Changing a minibinder at the edge of a CcmA sheet

The starting design was a 70-residue minibinder, modelled with one strand paired along a strand of its target, the bacterial cell shape determination protein CcmA, and its first helix lying alongside.

Target sequence: MFGNQNKEEKTEQPVNGGNTVNILGEGTSIEGDVKTDSDIRIDGNIKGTIDSQAKIVVGKSGKIEGDISCINADISGTITGELRVQEMLFLKSSAVIEGDITAIKLVVEAGAQFNGNCQMGTKEVRQSNESGSGKKEKQQGNASLKKEAS

Starting design: SSLNVRPEPDPDKPIPKKEVERLIRTILKIAESQKGENAARLYRAAEELKEYVEKNGPQSVKLILEPPPN

This is the structural model for those sequences.
Amino acid sequence: MFGNQNKEEKTEQPVNGGNTVNILGEGTSIEGDVKTDSDIRIDGNIKGTIDSQAKIVVGKSGKIEGDISCINADISGTITGELRVQEMLFLKSSAVIEGDITAIKLVVEAGAQFNGNCQMGTKEVRQSNESGSGKKEKQQGNASLKKEAS
Amino acid sequence: SSLNVRPEPDPDKPIPKKEVERLIRTILKIAESQKGENAARLYRAAEELKEYVEKNGPQSVKLILEPPPN
Repeated sequence: MFGNQNKEEKTEQPVNGGNTVNILGEGTSIEGDVKTDSDIRIDGNIKGTIDSQAKIVVGKSGKIEGDISCINADISGTITGELRVQEMLFLKSSAVIEGDITAIKLVVEAGAQFNGNCQMGTKEVRQSNESGSGKKEKQQGNASLKKEAS
Repeated sequence: SSLNVRPEPDPDKPIPKKEVERLIRTILKIAESQKGENAARLYRAAEELKEYVEKNGPQSVKLILEPPPN
């Protein structure tokens, strides 16, 4: 089963093709923080923080309560808390998200449920405009009247 | 510029009406978090999806939100 999983794990990176290197199976419960440089699949319950420098896959039975950070995410289970995805977030039809999400690209299948706030894009899209009085070196530095190219 | 908001229906996969209603609710929730044209595009996508479902019945649909290519 695991031993040699049909292929070399180094050359194929078989996260999607076969077995994921990091798998938290059904029946596993973790209270604490999980940090990995690799892909991780979660089919169990986690209460705490998850930080992956790669992809997180949450299966239908997976339940996460807390904060999640990763590059890409594929969600079929339940997440309560904050989900920060640097690139692509995919909410599959069974996904249930309660809380806040951030992503550059978001794909939502019919059936997925989302309650909370969603921030799209790489930057503070428009908040900085409304807090314009916030860029305040405007009084001393050289905020008089020229500040574009300098 | 604006978010691209693109529904992709799959007419070969009928689904329960409630699942499309959930997607419409999700679109509206996301729209409440956006401003300007991005919010407007999402509200319109919700309306267009409602009309699509009334004409074609509830089908599997993905909503894709991504930055424009340029």

Everything said here about structures and binding comes from computed predictions, not from measurements. Residues numbered up to 70 are the binder's, and all higher numbers are the target's.

On the binder's strand, Val61, Leu63 and Leu65 made backbone hydrogen bonds with Ala110, Val108 and Leu106, and Glu66 formed a salt bridge with Lys105. The helix ran from Gly111 past Phe114 to Cys118. Each candidate was compared with the working design, the best found up to that point.

The first candidate changed glutamate 19 to leucine, serine 33 to tyrosine and glutamate 66 to isoleucine. It was predicted to bind far more weakly, and no reliable complex emerged. Ser33 had hydrogen-bonded to the Cys118 backbone, where a large ring may not fit, and isoleucine could not keep the Lys105 salt bridge.

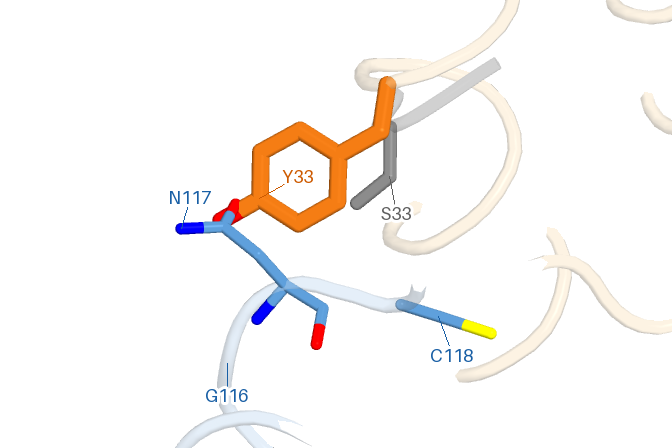
Serine 33 to tyrosine, laid onto the earlier pose near Asn117 and Cys118, with the old side chain gray, the new one orange and the target blue. The close-ups each come from a single predicted structure, whose polar contacts are dashed; the text goes by what most predictions agree on, which may be fewer bonds.

Next came threonine 26 to methionine and leucine 63 to valine. This candidate scored far below the working design and could not be placed with confidence. Methionine lacks the hydroxyl that Thr26 offered to the backbone of Ala112 and Phe114, and it is longer, so crowding was possible. Shortening Leu63, in the middle of the paired strand, may also have mattered.

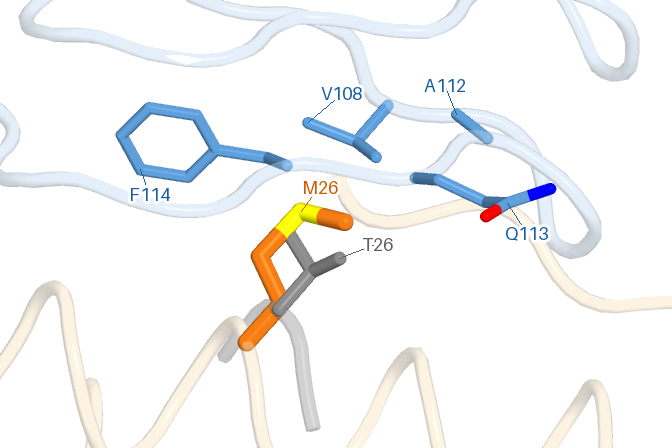
Threonine 26 to methionine beside Ala112, Gln113 and Phe114.

Valine 20 to isoleucine, arginine 22 to glutamine and valine 61 to leucine together made binding much less likely, by the model. Arg22 had rested against Gly111 and Gln113, while Val61 paired with Ala110. Leucine favors strands less than valine does, but without a dependable structure the cause stayed open.

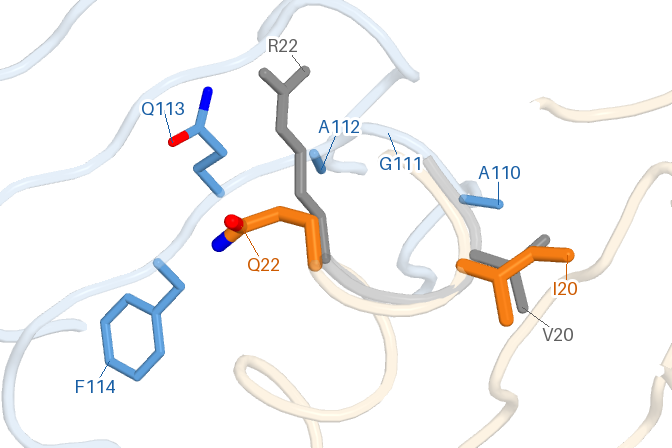
Arginine 22 to glutamine and valine 20 to isoleucine, overlaid on the earlier pose near Ala110, Gly111 and Gln113.

With threonine 26 to serine and glutamate 66 to isoleucine, the design was expected to be a much weaker binder. Its position on the target became uncertain. Serine kept a hydroxyl but dropped the methyl group that may have touched Phe114, and Lys105 again lost its oppositely charged partner.

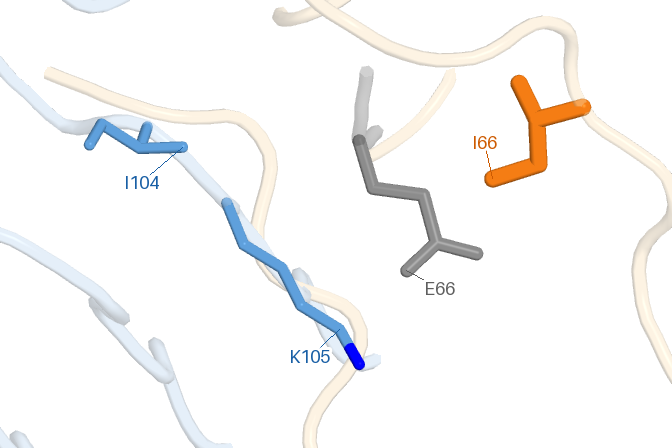
Glutamate 66 to isoleucine, overlaid on the earlier pose by Ile104 and Lys105.

Isoleucine 30 to asparagine, serine 33 to tyrosine and lysine 35 to tyrosine were, as a set, predicted to be very harmful. No trustworthy arrangement was found. Ile30 had covered Phe114 and Cys118, a nonpolar patch that probably suits asparagine poorly, and the bulky ring at 33 was present again. Lys35 had made no lasting contact.

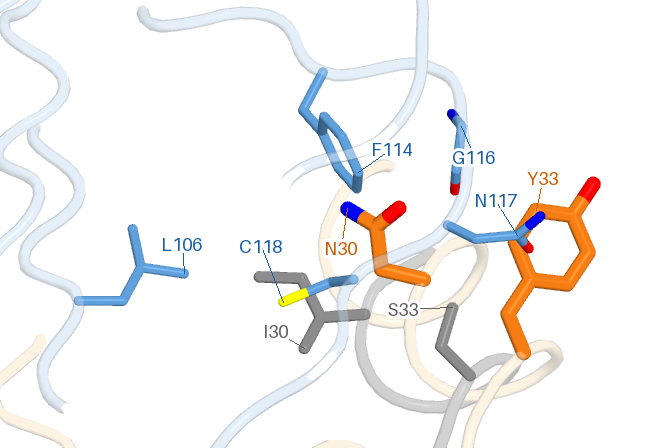
Isoleucine 30 to asparagine and serine 33 to tyrosine, overlaid on the earlier pose near Phe114, Asn117 and Cys118.

The next candidate changed glutamine 34 to phenylalanine and leucine 65 to valine, and was predicted to bind more tightly. Position 34 traded a hydrogen bond to the Cys118 backbone for contact with Cys118 and Met120, whose sulfur-containing side chains suit an aromatic ring. Val65 kept the backbone bond to Leu106 and the contact with Met120, though it no longer packed against Leu106, and Thr26 lost touch with Phe114. The new nonpolar cover or valine's preference for strands could explain the gain. Both changes entered the working design.

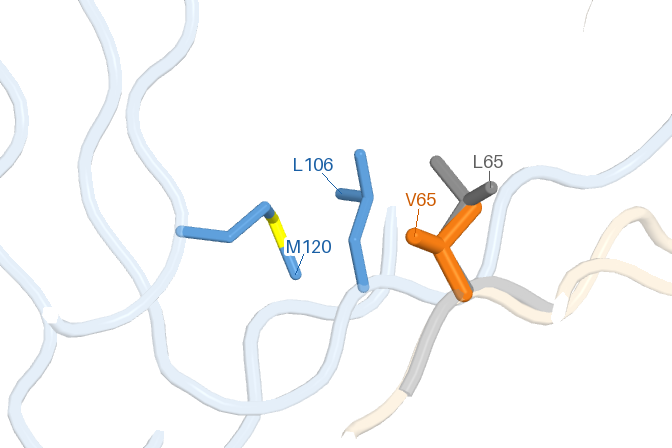
Leucine 65 to valine beside Leu106 and Met120.

Isoleucine 30 to leucine, glutamate 32 to lysine and glutamine 59 to threonine gave a candidate that scored above the working design. Leu30 held on to Phe114 and Cys118 and also reached Leu106, while Lys29 loosened from Phe114 and Asn115. Positions 32 and 59 had no steady contact before or after, so fuller hydrophobic packing at 30 was a plausible, though untested, explanation. All three changes were carried forward.

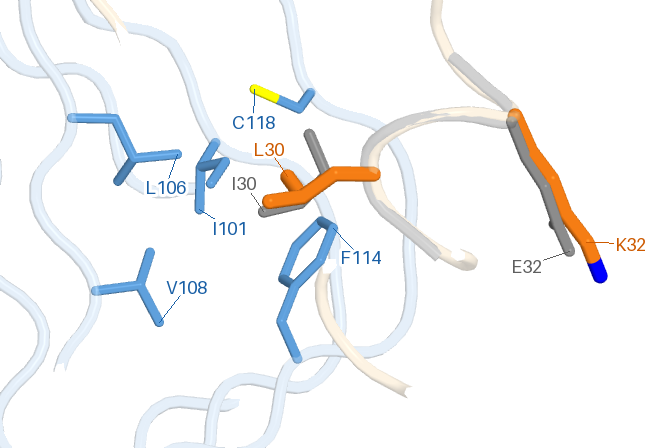
Isoleucine 30 to leucine and glutamate 32 to lysine, with Leu106, Phe114 and Cys118.

Threonine 26 to valine, lysine 29 to serine and lysine 50 to arginine left predicted binding about level. Valine, shaped like threonine, replaced the hydrogen bond to Ala112 with packing against Gln113 and Phe114, which suggested that shape mattered more here than the hydroxyl. Position 29 still only grazed the target, and 50 stayed clear. The working design was kept.

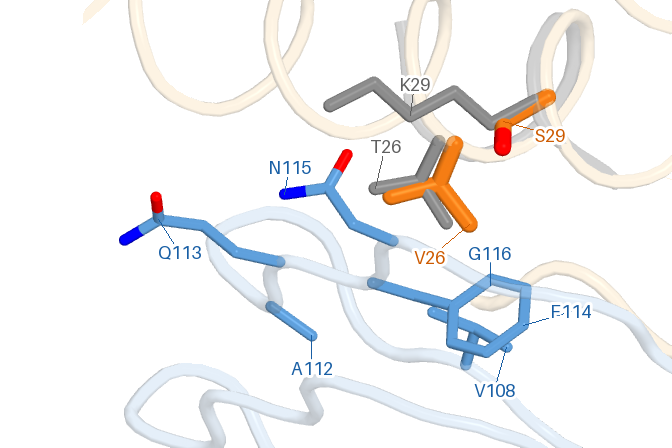
Threonine 26 to valine and lysine 29 to serine near Ala112, Gln113, Phe114 and Gly116.

After lysine 29 to glutamate, phenylalanine 34 to tyrosine and leucine 63 to histidine, the model found binding far less likely. It settled on no clear pose. The changes added a hydroxyl near Cys118 and Met120, put a polar ring into the strand opposite Val108, and reversed a peripheral charge. Any of these could have been responsible.

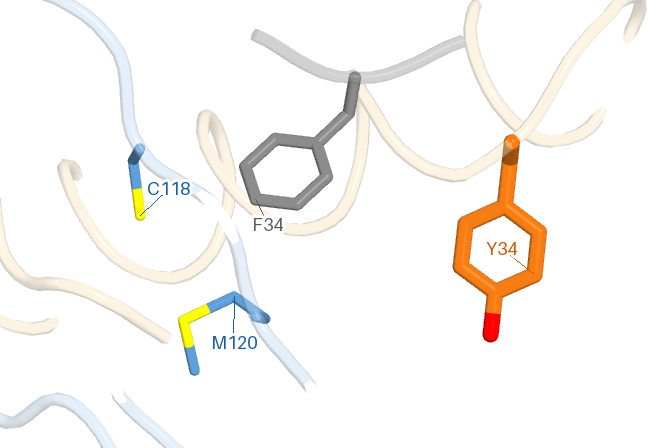
Phenylalanine 34 to tyrosine, overlaid on the earlier pose by Cys118 and Met120.

Isoleucine 15 to tryptophan, valine 61 to glycine and leucine 63 to tyrosine yielded what was expected to be a far weaker binder. There was no credible complex to inspect. Ile15 had only brushed Ala110, but the other two residues paired with Ala110 and Val108, and flexible glycine with a large ring nearby may have unsettled that pairing.

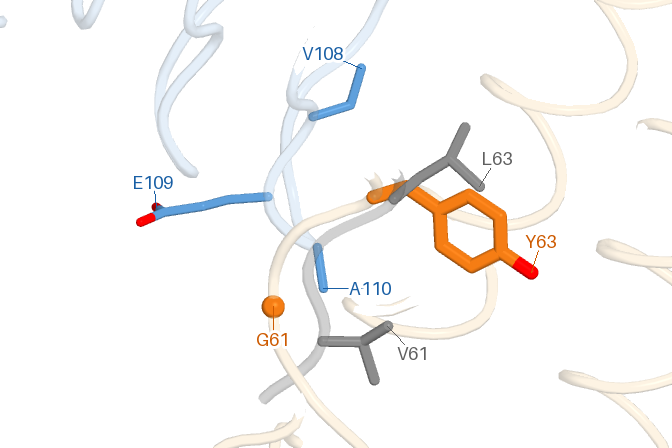
Valine 61 to glycine and leucine 63 to tyrosine, overlaid on the earlier pose along Val108, Glu109 and Ala110.

Another candidate combined leucine 3 to isoleucine, leucine 30 to lysine and serine 33 to methionine. It scored far below the working design, with no reliable placement. Leu3 had touched Met120. Lysine probably brought a charge into the patch of Leu106, Phe114 and Cys118, and methionine removed the small hydroxyl-bearing side chain beside the Cys118 backbone.

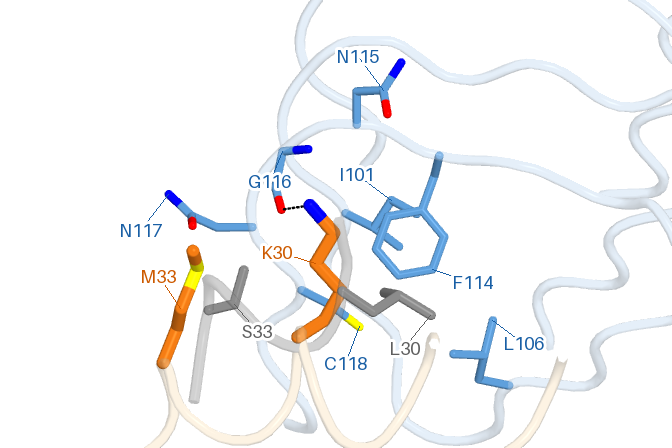
Leucine 30 to lysine and serine 33 to methionine near Leu106, Phe114 and Cys118.

Proline 14 to arginine, threonine 26 to valine and lysine 62 to isoleucine were predicted to be harmless, but no better. Val26 again lay against Gln113 and Phe114, Ile62 touched Val107 and Glu109 as lysine had, and Arg14 made no steady contact. Lys29 gained contact with Phe114 and a hydrogen bond to Asn115. The positive charge at 62 seemed dispensable, and the working design stayed.

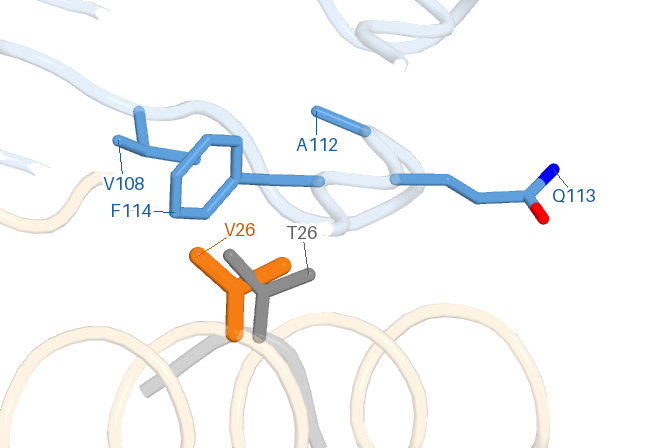
Threonine 26 to valine among Val108, Ala112, Gln113 and Phe114.

Valine 20 to isoleucine, arginine 22 to tyrosine and isoleucine 64 to leucine scored about even with the working design and were not adopted. Tyrosine took over arginine's contacts with Gly111 and Gln113, and Ile20 still just brushed Ala110. Leu64 eased away from Val107, while Thr26 gained a hydrogen bond to the Phe114 backbone and Lys29 one to Asn115. These shifts may have balanced out.

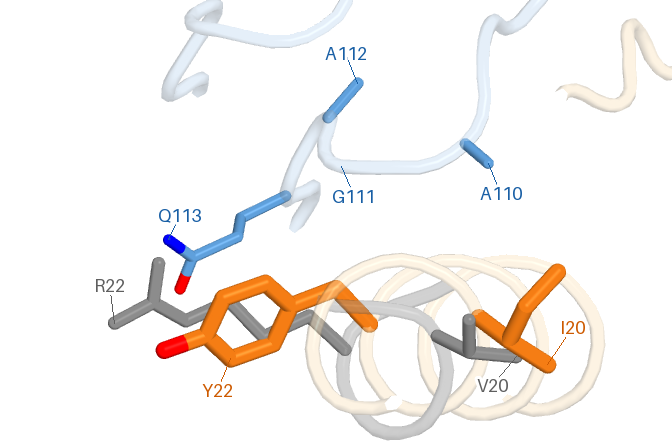
Arginine 22 to tyrosine and valine 20 to isoleucine near Ala110, Gly111 and Gln113.

Leucine 30 to glutamate with lysine 62 to arginine was predicted to bind much more weakly. The model could not dock it convincingly. Arginine preserved the charge next to Glu109, so suspicion fell mainly on glutamate: like asparagine and lysine before it, it offered a polar group to the nonpolar patch around Phe114.

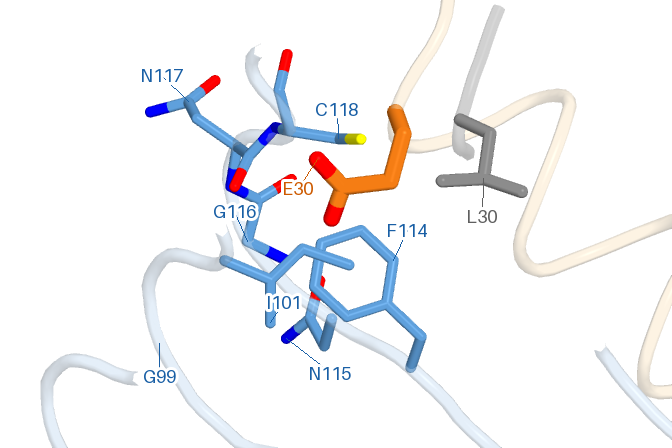
Leucine 30 to glutamate, overlaid on the earlier pose near Ile101, Phe114 and Cys118.

Valine 61 to alanine and glutamate 66 to proline made the design far less likely to bind, by the model. No dependable pose remained. Both ends of the paired strand were affected: alanine, opposite Ala110, favors strands less than valine, and proline removes the charge facing Lys105 while restricting the backbone.

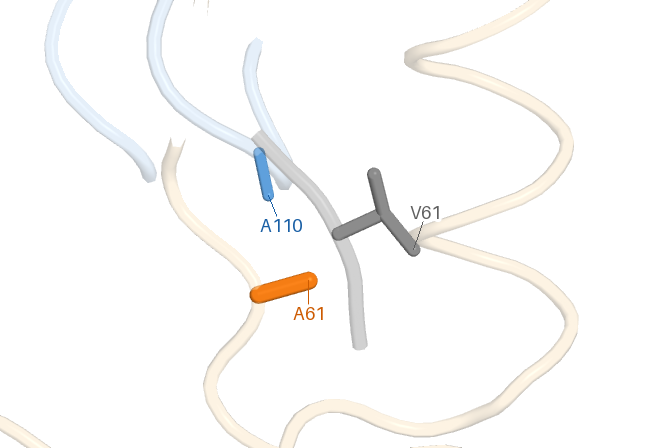
Valine 61 to alanine beside Ala110.

The combination of leucine 3 to isoleucine, valine 61 to leucine and isoleucine 64 to methionine scored far below the working design. Yet Ile3 still touched Met120, Leu61 still paired with Ala110, and Met64 still met Val107, so the contacts did not explain the drop. Losing two beta-branched, strand-favoring residues was one possible cause.

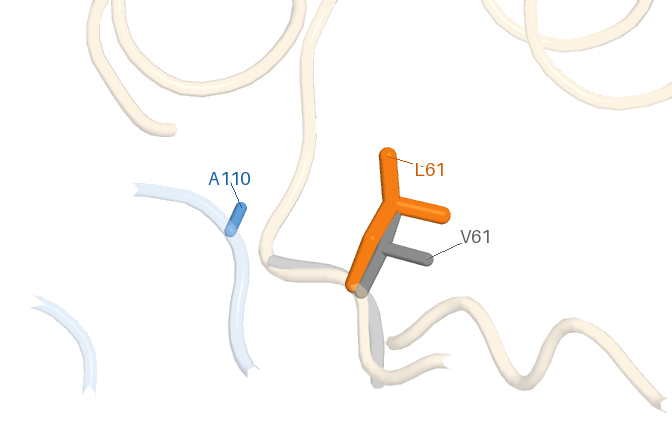
Valine 61 to leucine beside Ala110, with the old binder laid onto the new pose.

Leucine 30 to isoleucine and valine 65 to isoleucine made little difference to predicted binding. Position 30 gave up its contact with Leu106 just as position 65 gained one, so the two may have compensated for each other. The working design stood.

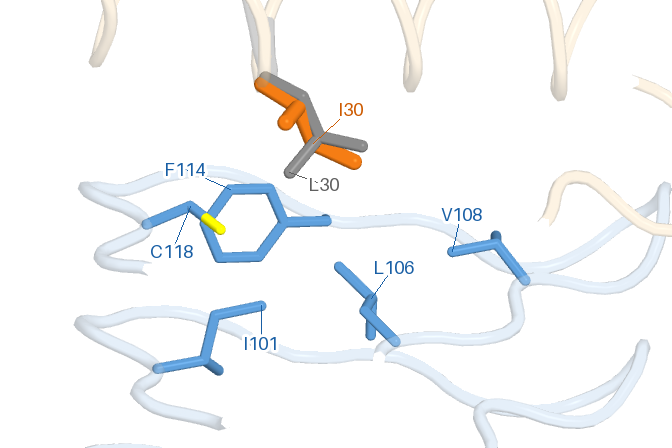
Leucine 30 to isoleucine near Leu106, Phe114 and Cys118.

With glutamate 19 to lysine and phenylalanine 34 to leucine, the candidate was expected to bind about as well as before, and was set aside. Lys19 kept the bond to Gly111, which needs only backbone atoms, and added contact with Ala110. Leu34 retained Met120 but lost Cys118, while Thr26 and Lys29 picked up contacts with Phe114. An aromatic ring at 34 appeared not to be essential.

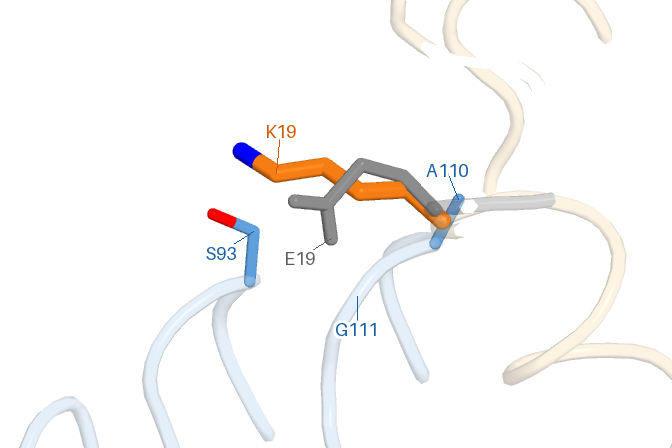
Glutamate 19 to lysine near Ser93, Ala110 and Gly111.

Lysine 29 to histidine, valine 61 to isoleucine and valine 65 to alanine were together predicted to be harmful. His29 lay against Phe114 and Asn115 and hydrogen-bonded to Asn115 and the Gly116 backbone, while Ile61 and Ala65 kept their strand pairing. The contacts gave no clear reason for the loss, although alanine, still touching Met120, probably covered it less well. The changes were dropped.

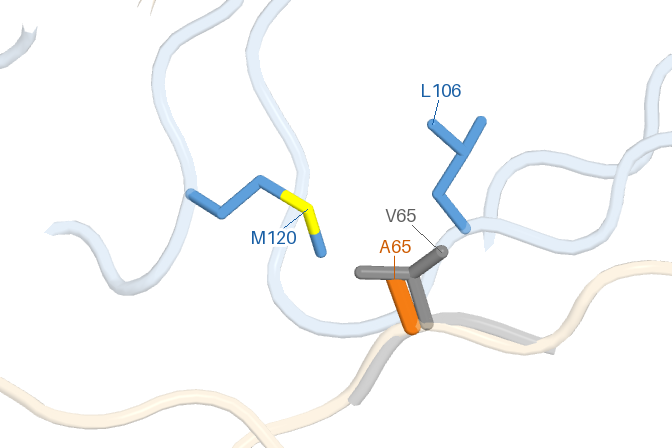
Valine 65 to alanine beside Leu106 and Met120.

The best design overall was therefore the seventh candidate, carrying Leu30, Lys32, Phe34, Thr59 and Val65. It scored far above the start, with a confidently predicted interface.

Final design: SSLNVRPEPDPDKPIPKKEVERLIRTILKLAKSFKGENAARLYRAAEELKEYVEKNGPTSVKLIVEPPPN

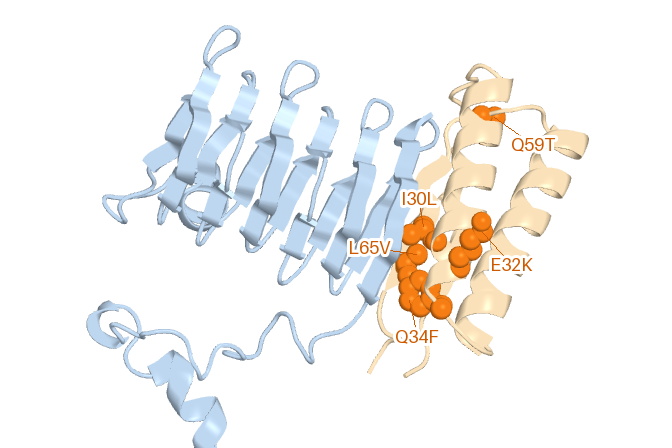
The whole final complex, with the target pale blue, the binder pale orange and side chains that differ from the start as orange spheres.

Against this target, the predictions favored a strand paired with Leu106, Val108 and Ala110, using valine at 61, leucine at 63, valine or isoleucine at 65, and glutamate at 66 facing Lys105. They also favored nonpolar cover over Leu106, Phe114, Cys118 and Met120, from leucine or isoleucine at 30 and phenylalanine or leucine at 34. Close to the target's backbone, compact side chains fared best: threonine or valine at 26 and serine at 33. Positions 19, 22, 29 and 62 tolerated some variety.

The predictions argued against polar or charged residues at 30, large ones at 26 or 33, and replacing Val61, Leu63 or Glu66. Since every candidate carried several changes, these preferences remained inferences from recurring patterns.